# Editing an antibody against thioredoxin

The target is thioredoxin from Actinomycetota: MIELDAGTFEAAISDGPLLVDFWAPWCRPCKALEPILAELEATVPVAKLNVDDHPGLAARFDVLSIPTVTLFANGEPVSSLLGIRPKAHFTDWLTEVLPAAQVDADS

The starting antibody Fv, numbered sequentially along each chain: VH: QVQLVQSGAEVKKPGASVKVSCKASGYTFTKLLSHWVRQAPGQGLEWMGEIHPRDGVTNYNEKFNTRVTMTRDTSTSTVYMELSSLRSEDTAVYYCVLQYTDESDDDDDYWGQGTTVTVSS VL: DIQLTQSPSFLSASVGDRVTITCSASTSINDIEWYQQKPGKAPKLLIYTTSYLMSGVPSRFSGSGSGTEFTLTISSLQPEDFATYYCHQQQLYSSTFGQGTKLEIK

Backbone model:
Amino acid sequence: MIELDAGTFEAAISDGPLLVDFWAPWCRPCKALEPILAELEATVPVAKLNVDDHPGLAARFDVLSIPTVTLFANGEPVSSLLGIRPKAHFTDWLTEVLPAAQVDADS
Amino acid sequence: QVQLVQSGAEVKKPGASVKVSCKASGYTFTKLLSHWVRQAPGQGLEWMGEIHPRDGVTNYNEKFNTRVTMTRDTSTSTVYMELSSLRSEDTAVYYCVLQYTDESDDDDDYWGQGTTVTVSS
Amino acid sequence: DIQLTQSPSFLSASVGDRVTITCSASTSINDIEWYQQKPGKAPKLLIYTTSYLMSGVPSRFSGSGSGTEFTLTISSLQPEDFATYYCHQQQLYSSTFGQGTKLEIK
């Protein structure tokens, strides 16, 4: 998974669909989510953003709790999942939201 | 082993200030989140605020926002909480709490021993 | 601003009883923690992420719940379980404790 910063964030979310994991080093459920997100990389690109390093970006996207996983397409947030979830929940969610994110990217 | 040692008990008059210290050892100071929690006699736990030791950024409970200041000294691995304009209802035990995860499965929150602050006329 | 309300505030029970403590949140939250505090001591984390026991916590303790309703259960109460129990939640930049439940052993 790619670690984003203020210099790379805008370019990363401007291409095709990207999952961004908003996390912090002190967050126990964030640590537990990492292996689930690593498996999801086979389906969609996944990146991480440390909210301690980038509180302004977390605020811009209304991240009020962590972990938060947000799907971006064409520079815009499409949908978010909050908290730790089983892999099946993420795959069901992506089945619902990825087609819409790809349609918006083409328009 | 992580150890937290807080400064000793304080007796203060109304209107004074108190500054409580919490020295941490045994872990990477800059990868954690520090909190202060107080408990008045016979009462519950009350979150006062947090400080990020790596850069000193703070977030305070609105109740204390005008009276509390939290700081840190990375060279001594110490965090501080200062409460000004003390009142009798500020009499409490003040705990520092360090929130930390590492690469192992042994995650823990560490609580200091507590510092008793007594505000009396 | 998220408020946590525990029920009951006081509980008296006998050794061997099953006890349940409830924590209700003012809005939906993802996870809570449970702390145990004995008189004169700092609180001790028992359960994190709603249901995960800290190392060394006896298996008679369990946690469950989601959304706005969470529970702590002690399946067979022991004399050393006499304490006050707090639920706790954390958001970015803030956290909240429940008011506490004092558990007395008959």

Every structure and outcome here is a computed prediction, with no binding experiment behind it.

## Light L92I/Y93L

I'd call L92I/Y93L a heavy loser for predicted binding. In CDR-L3, Leu92 packs against the target's Trp26, Val51 and the Val63–Ile66 loop, with a backbone hydrogen bond to Leu64. Ile92 keeps only the loop packing, perhaps because it branches closer to the backbone. Leu93 gives up tyrosine's faint contact with target Pro55.

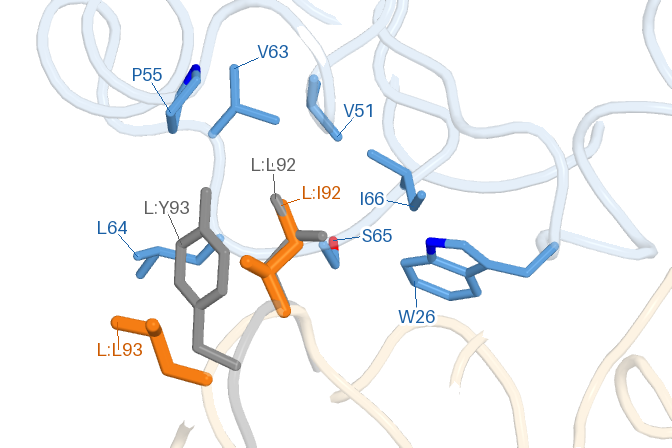
Light L92I/Y93L near Trp26, Val51 and Val63–Ile66, with old side chains gray, new ones orange and target residues blue. The close-ups each come from a single predicted structure, whose polar contacts are dashed; the text counts only contacts that most of the models share.

## Light N30M/Y93F

One would expect this variant to bind more weakly than the running best. In CDR-L1, Met30 preserves asparagine's packing on the target's Leu82 and Gly83 but drops its hydrogen bond to Ser65. Phe93 makes no lasting contact. Either edit could be responsible.

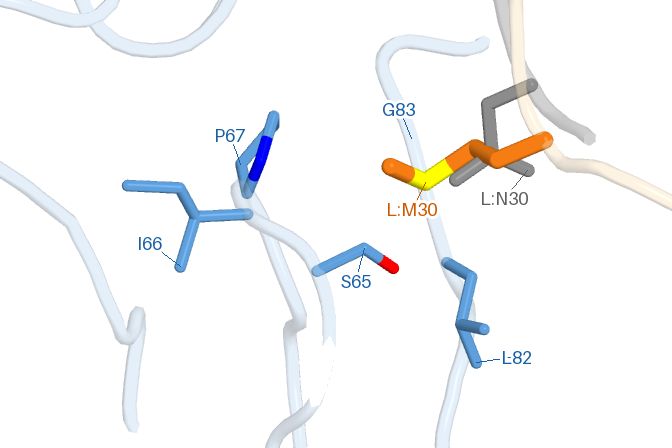
Light N30M beside Ser65, Leu82 and Gly83.

## Heavy D107E, light L92P

This candidate's predicted affinity comes out far behind. Heavy Glu107, in CDR-H3, trades packing on target Arg28 for a backbone hydrogen bond. Light Pro92 holds only Ser65 and Ile66 on the target, although light Gln90 picks up Trp26. Heavy Asp102 also loses its backbone bond to target Lys31.

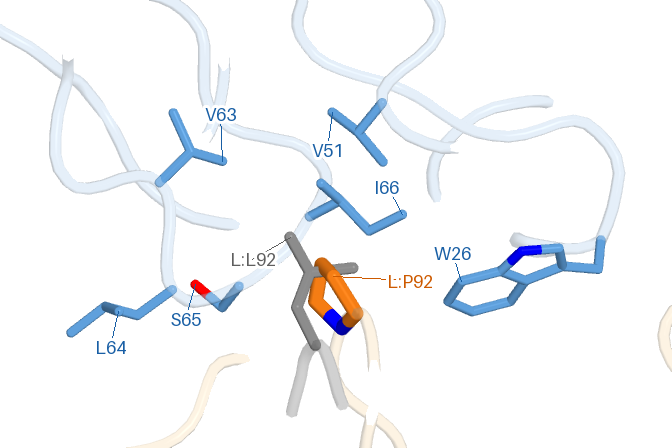
Light L92P with Trp26, Val51 and Val63–Ile66.

## Heavy D102E, light N30Y

This change helps modelled binding and becomes the running best. Heavy Glu102 keeps the backbone bond to target Lys31. Light Tyr30 packs on Leu82 and Gly83 and, like methionine, forgoes the Ser65 bond, so that bond looks dispensable. Light Asp31 and Gln90 gain the target's Pro29 and Trp26, respectively, suggesting that the light chain sits more snugly.

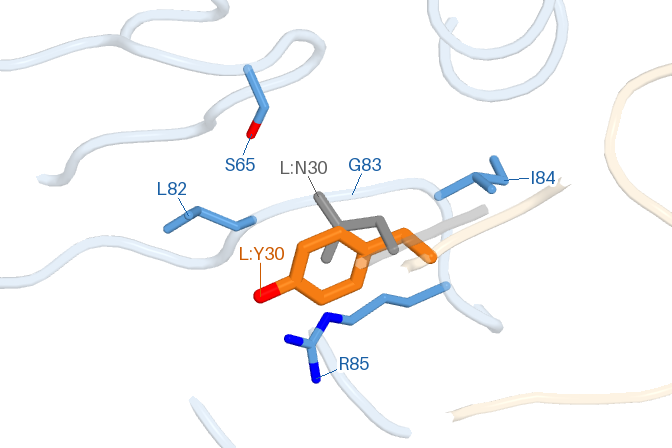
Light N30Y near Ser65 and Leu82–Arg85.

## Heavy S104T, light L92Y

With these edits, the binder is predicted to bind less readily. Heavy position 104 only grazes target Lys31 either way. Light Tyr92 retains Trp26 but loses Val63 and the Leu64 backbone bond, while light Gln90 lets go of Trp26. The bulky ring may fit this surface poorly.

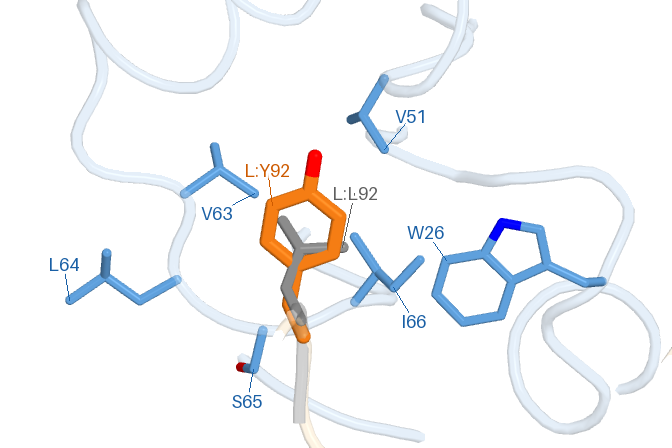
Light L92Y against Trp26, Val51 and Val63–Ile66.

## Heavy H52K, light D31F

I'd call this pair a loser for predicted binding. Heavy Lys52, in CDR-H2, turns a marginal contact into a salt bridge with target Asp52, and light Phe31 adds Gly83 to its Pro29 packing. But heavy Arg54 loses its hydrogen bond to that same aspartate's backbone, heavy Asp107 its salt bridge to Lys31, and light Gln90 its Trp26 contact. These losses may outweigh the gains.

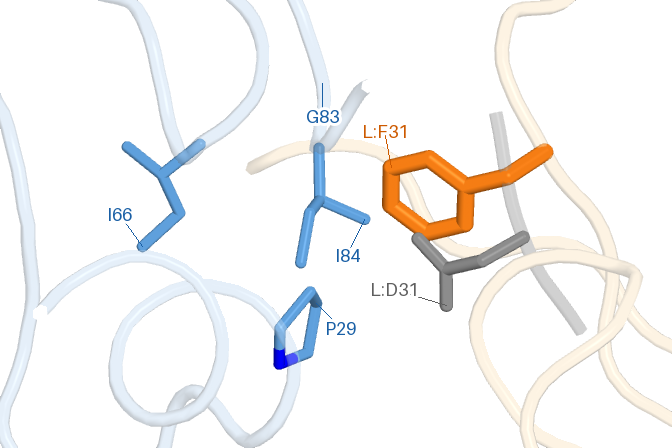
Light D31F near Pro29, Gly83 and Ile84.

## Light D31P/T49I

One would expect D31P/T49I to bind more weakly than the running best. Both positions pack on target Pro29 before and after, so the greasier side chains find no new partners. Light Tyr30 slides from the target's Leu82 and Gly83 onto Ile84, possibly because the neighboring proline reshapes CDR-L1.

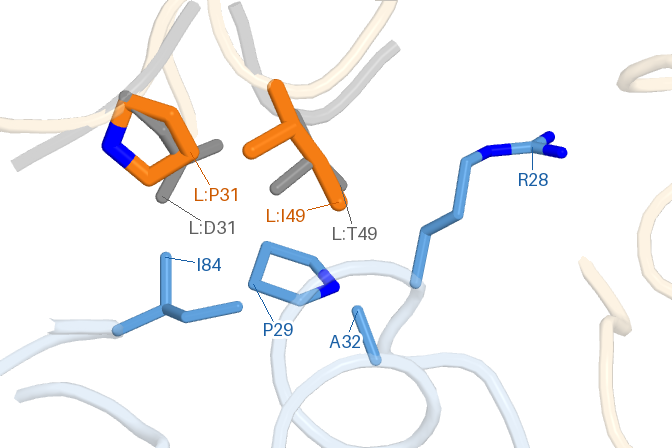
Light D31P/T49I around Arg28, Pro29, Ala32 and Ile84.

## Heavy D107S, light Y52D

Computed affinity comes out behind. Heavy Ser107 gives up the salt bridge to target Lys31 and merely brushes Arg28, while light Asp52 loses tyrosine's slight contact with Ala32. Shorter side chains may leave this helical patch less covered, despite a new backbone bond from heavy Glu103 to Lys31.

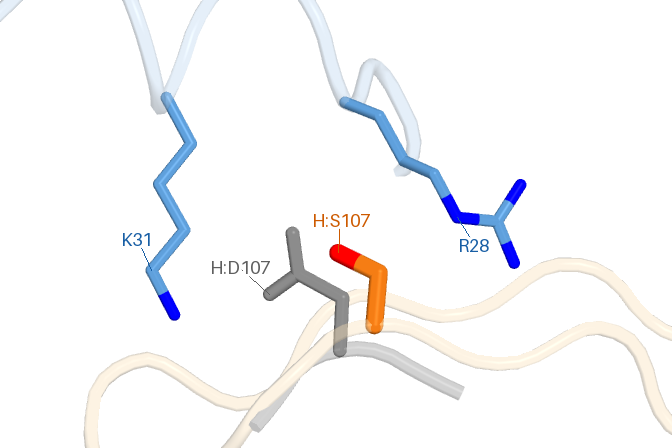
Heavy D107S beside Arg28 and Lys31.

## Light T49V/L92P

This change helps predicted binding and is carried forward. In CDR-L2, valine swaps threonine's hydroxyl for a methyl and extends its packing from target Pro29 to Arg28 and Ile84, plausibly suiting their nonpolar surfaces. Pro92 sheds the Leu64 bond but packs on Trp26, Ser65 and Ile66. Light Tyr30 gains a hydrogen bond to target Arg85, and heavy Glu103 reaches Trp23. Proline missed Trp26 in its earlier candidate, so its value probably depends on its surroundings.

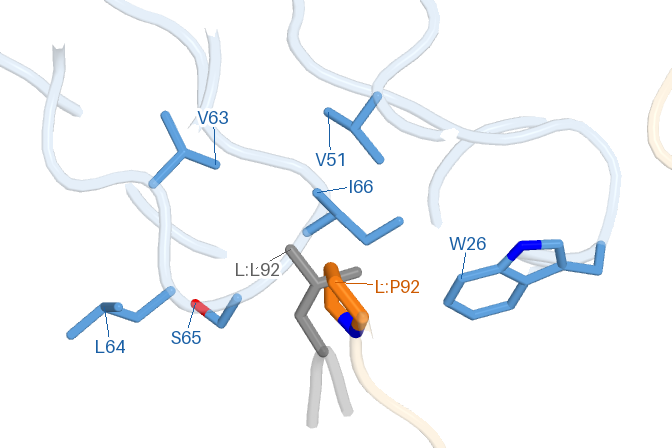
Light L92P facing Trp26, Val51 and Val63–Ile66.

## Heavy D109V, light Y93N

The binder is now expected to bind less readily. Heavy Val109 cannot keep aspartate's salt bridge to target Arg28, and light Asn93 loses faint contacts with Val51 and Pro55. Heavy Asp108 steps in to pair with Arg28 and Lys31, apparently without making up the difference, as heavy Asp107 loses its Arg28 bond and Glu103 leaves Trp23.

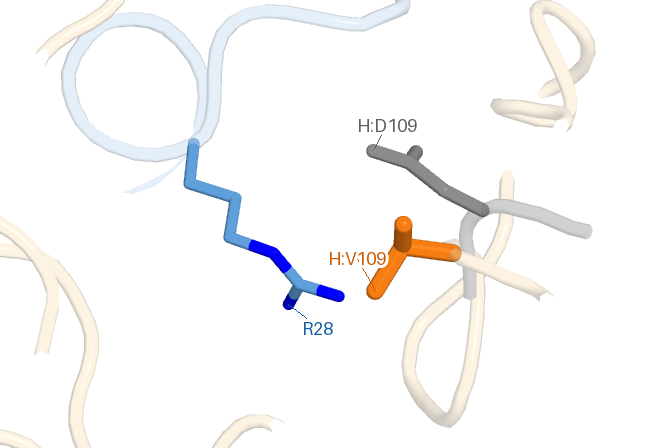
Heavy D109V next to Arg28.

## Heavy D109Q, light Y48M

I'd call this one a big loser for predicted binding. The edits remove heavy Asp109's charge and the ring of light framework Tyr48, both of which engage target Arg28. The complex cannot be modelled confidently, so the new contacts are unknown. Taking away two of that arginine's partners at once is a plausible cause.

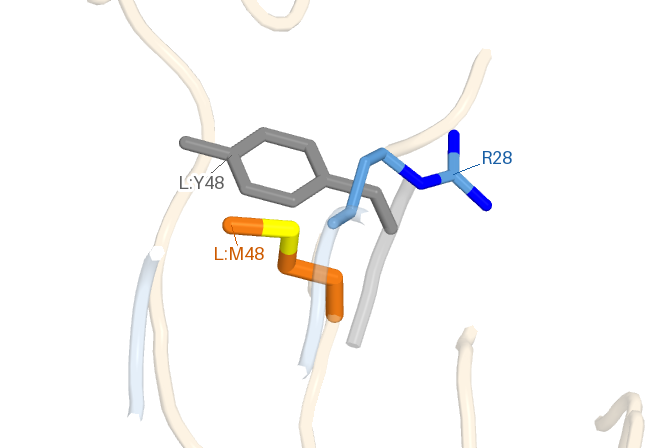
Light Y48M next to Arg28.

## Heavy T101E/D107L

One would expect this variant to bind more tightly, and it becomes the running best. Leu107 keeps the backbone bond to target Arg28 and replaces the Lys31 salt bridge with packing, presumably along lysine's hydrocarbon stem. Light Glu33 adds packing on Arg28. Heavy Glu101 reaches target Asp52, where threonine hardly made contact, but that brings like charges together. The contacts only partly explain the gain.

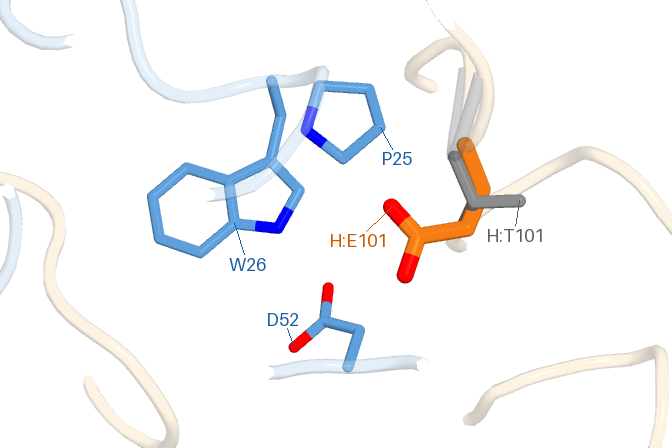
Heavy T101E near Pro25, Trp26 and Asp52.

## Heavy L107Q, light Y93A

Predicted affinity comes out about even, so the running best stays. Heavy Gln107 keeps the backbone bond to target Arg28 without packing on Lys31, and light Ala93 loses a glancing contact with Pro55. Neither leucine's packing nor the tyrosine ring appears essential here.

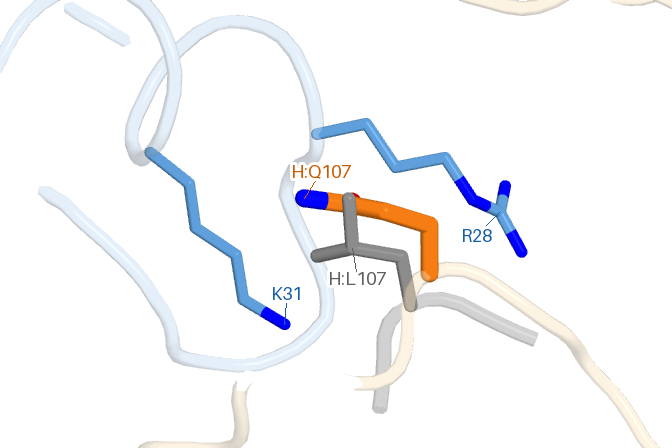
Heavy L107Q beside Arg28 and Lys31.

## Heavy Y100W, light Y93R

This change is roughly neutral for modelled binding and is not kept. Heavy Trp100 only skims the target's Pro25 and Trp26, as tyrosine does, and light Arg93 finds no stable partner. Both positions seem peripheral.

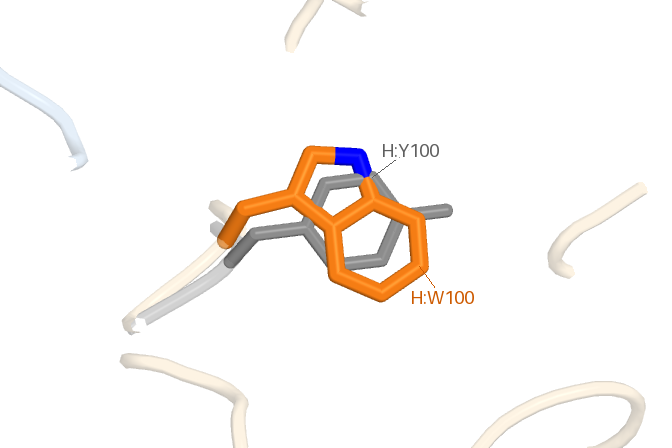
Heavy Y100W, with no target residue close enough to draw.

## Light Y30F/P92L

With Y30F/P92L, the binder is predicted to bind far less readily. Phe30 still packs on the target's Leu82 and Gly83 but, lacking the hydroxyl, loses Arg85. Leu92 touches Trp26 and Leu64–Ile66 without recovering its original backbone bond. Heavy Gln99 and Glu101 also lose Trp26 and Asp52, respectively, suggesting a wider shift that cannot be pinned on either edit.

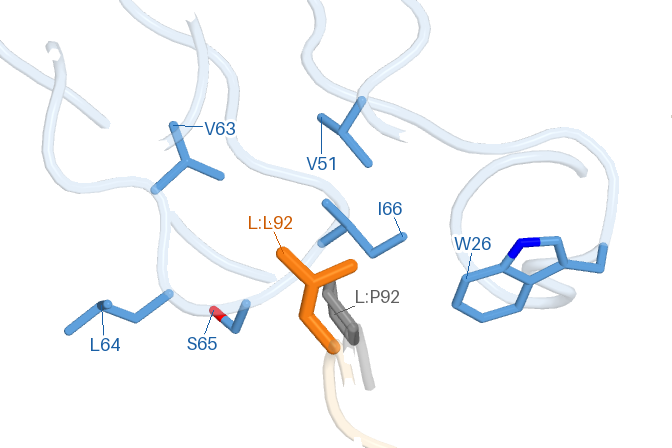
Light P92L against Trp26, Val51 and Val63–Ile66.

## What this target wants

The best design overall carries heavy T101E/D102E/D107L and light N30Y/T49V/L92P: VH: QVQLVQSGAEVKKPGASVKVSCKASGYTFTKLLSHWVRQAPGQGLEWMGEIHPRDGVTNYNEKFNTRVTMTRDTSTSTVYMELSSLRSEDTAVYYCVLQYEEESDDLDDYWGQGTTVTVSS VL: DIQLTQSPSFLSASVGDRVTITCSASTSIYDIEWYQQKPGKAPKLLIYVTSYLMSGVPSRFSGSGSGTEFTLTISSLQPEDFATYYCHQQQPYSSTFGQGTKLEIK

Its interface is modelled confidently, and it is predicted to bind far better than the start.

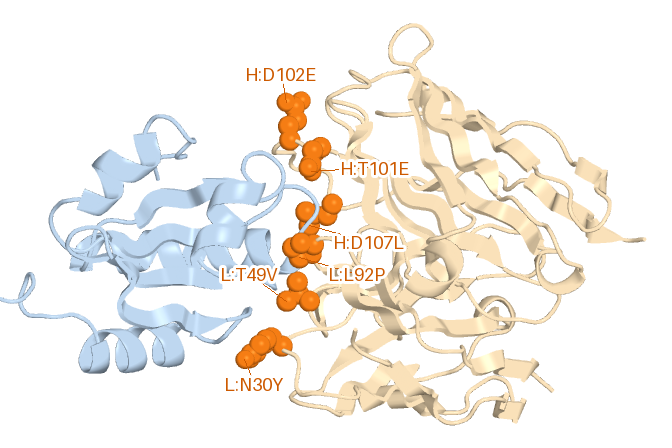
The final complex, with the target pale blue, the binder pale orange and changed side chains as orange spheres.

The edits all came in pairs, so individual preferences are inferences. The predictions favor surrounding target Arg28 with acids at heavy 109 and light 33, plus packing from light Tyr48 and Leu45. Heavy 107 adds a backbone bond, with leucine or glutamine serving about equally. Target Trp26 wants close packing, supplied by heavy Leu33 and Gln99 and light Gln90 and Pro92.

Toward the edges, they favor a small hydrophobic valine at light 49 against Pro29 and Ile84, and tyrosine at light 30 to cover Leu82 and Gly83 while hydrogen bonding to Arg85. Heavy Arg54 supplies positive charge beside the target's Asp52 and Asp53, and heavy Glu103 pairs with Lys48.

They argue against neutralizing heavy 109, placing isoleucine or tyrosine at light 92, and dislodging light Tyr30. A new salt bridge is also best avoided when it costs established contacts.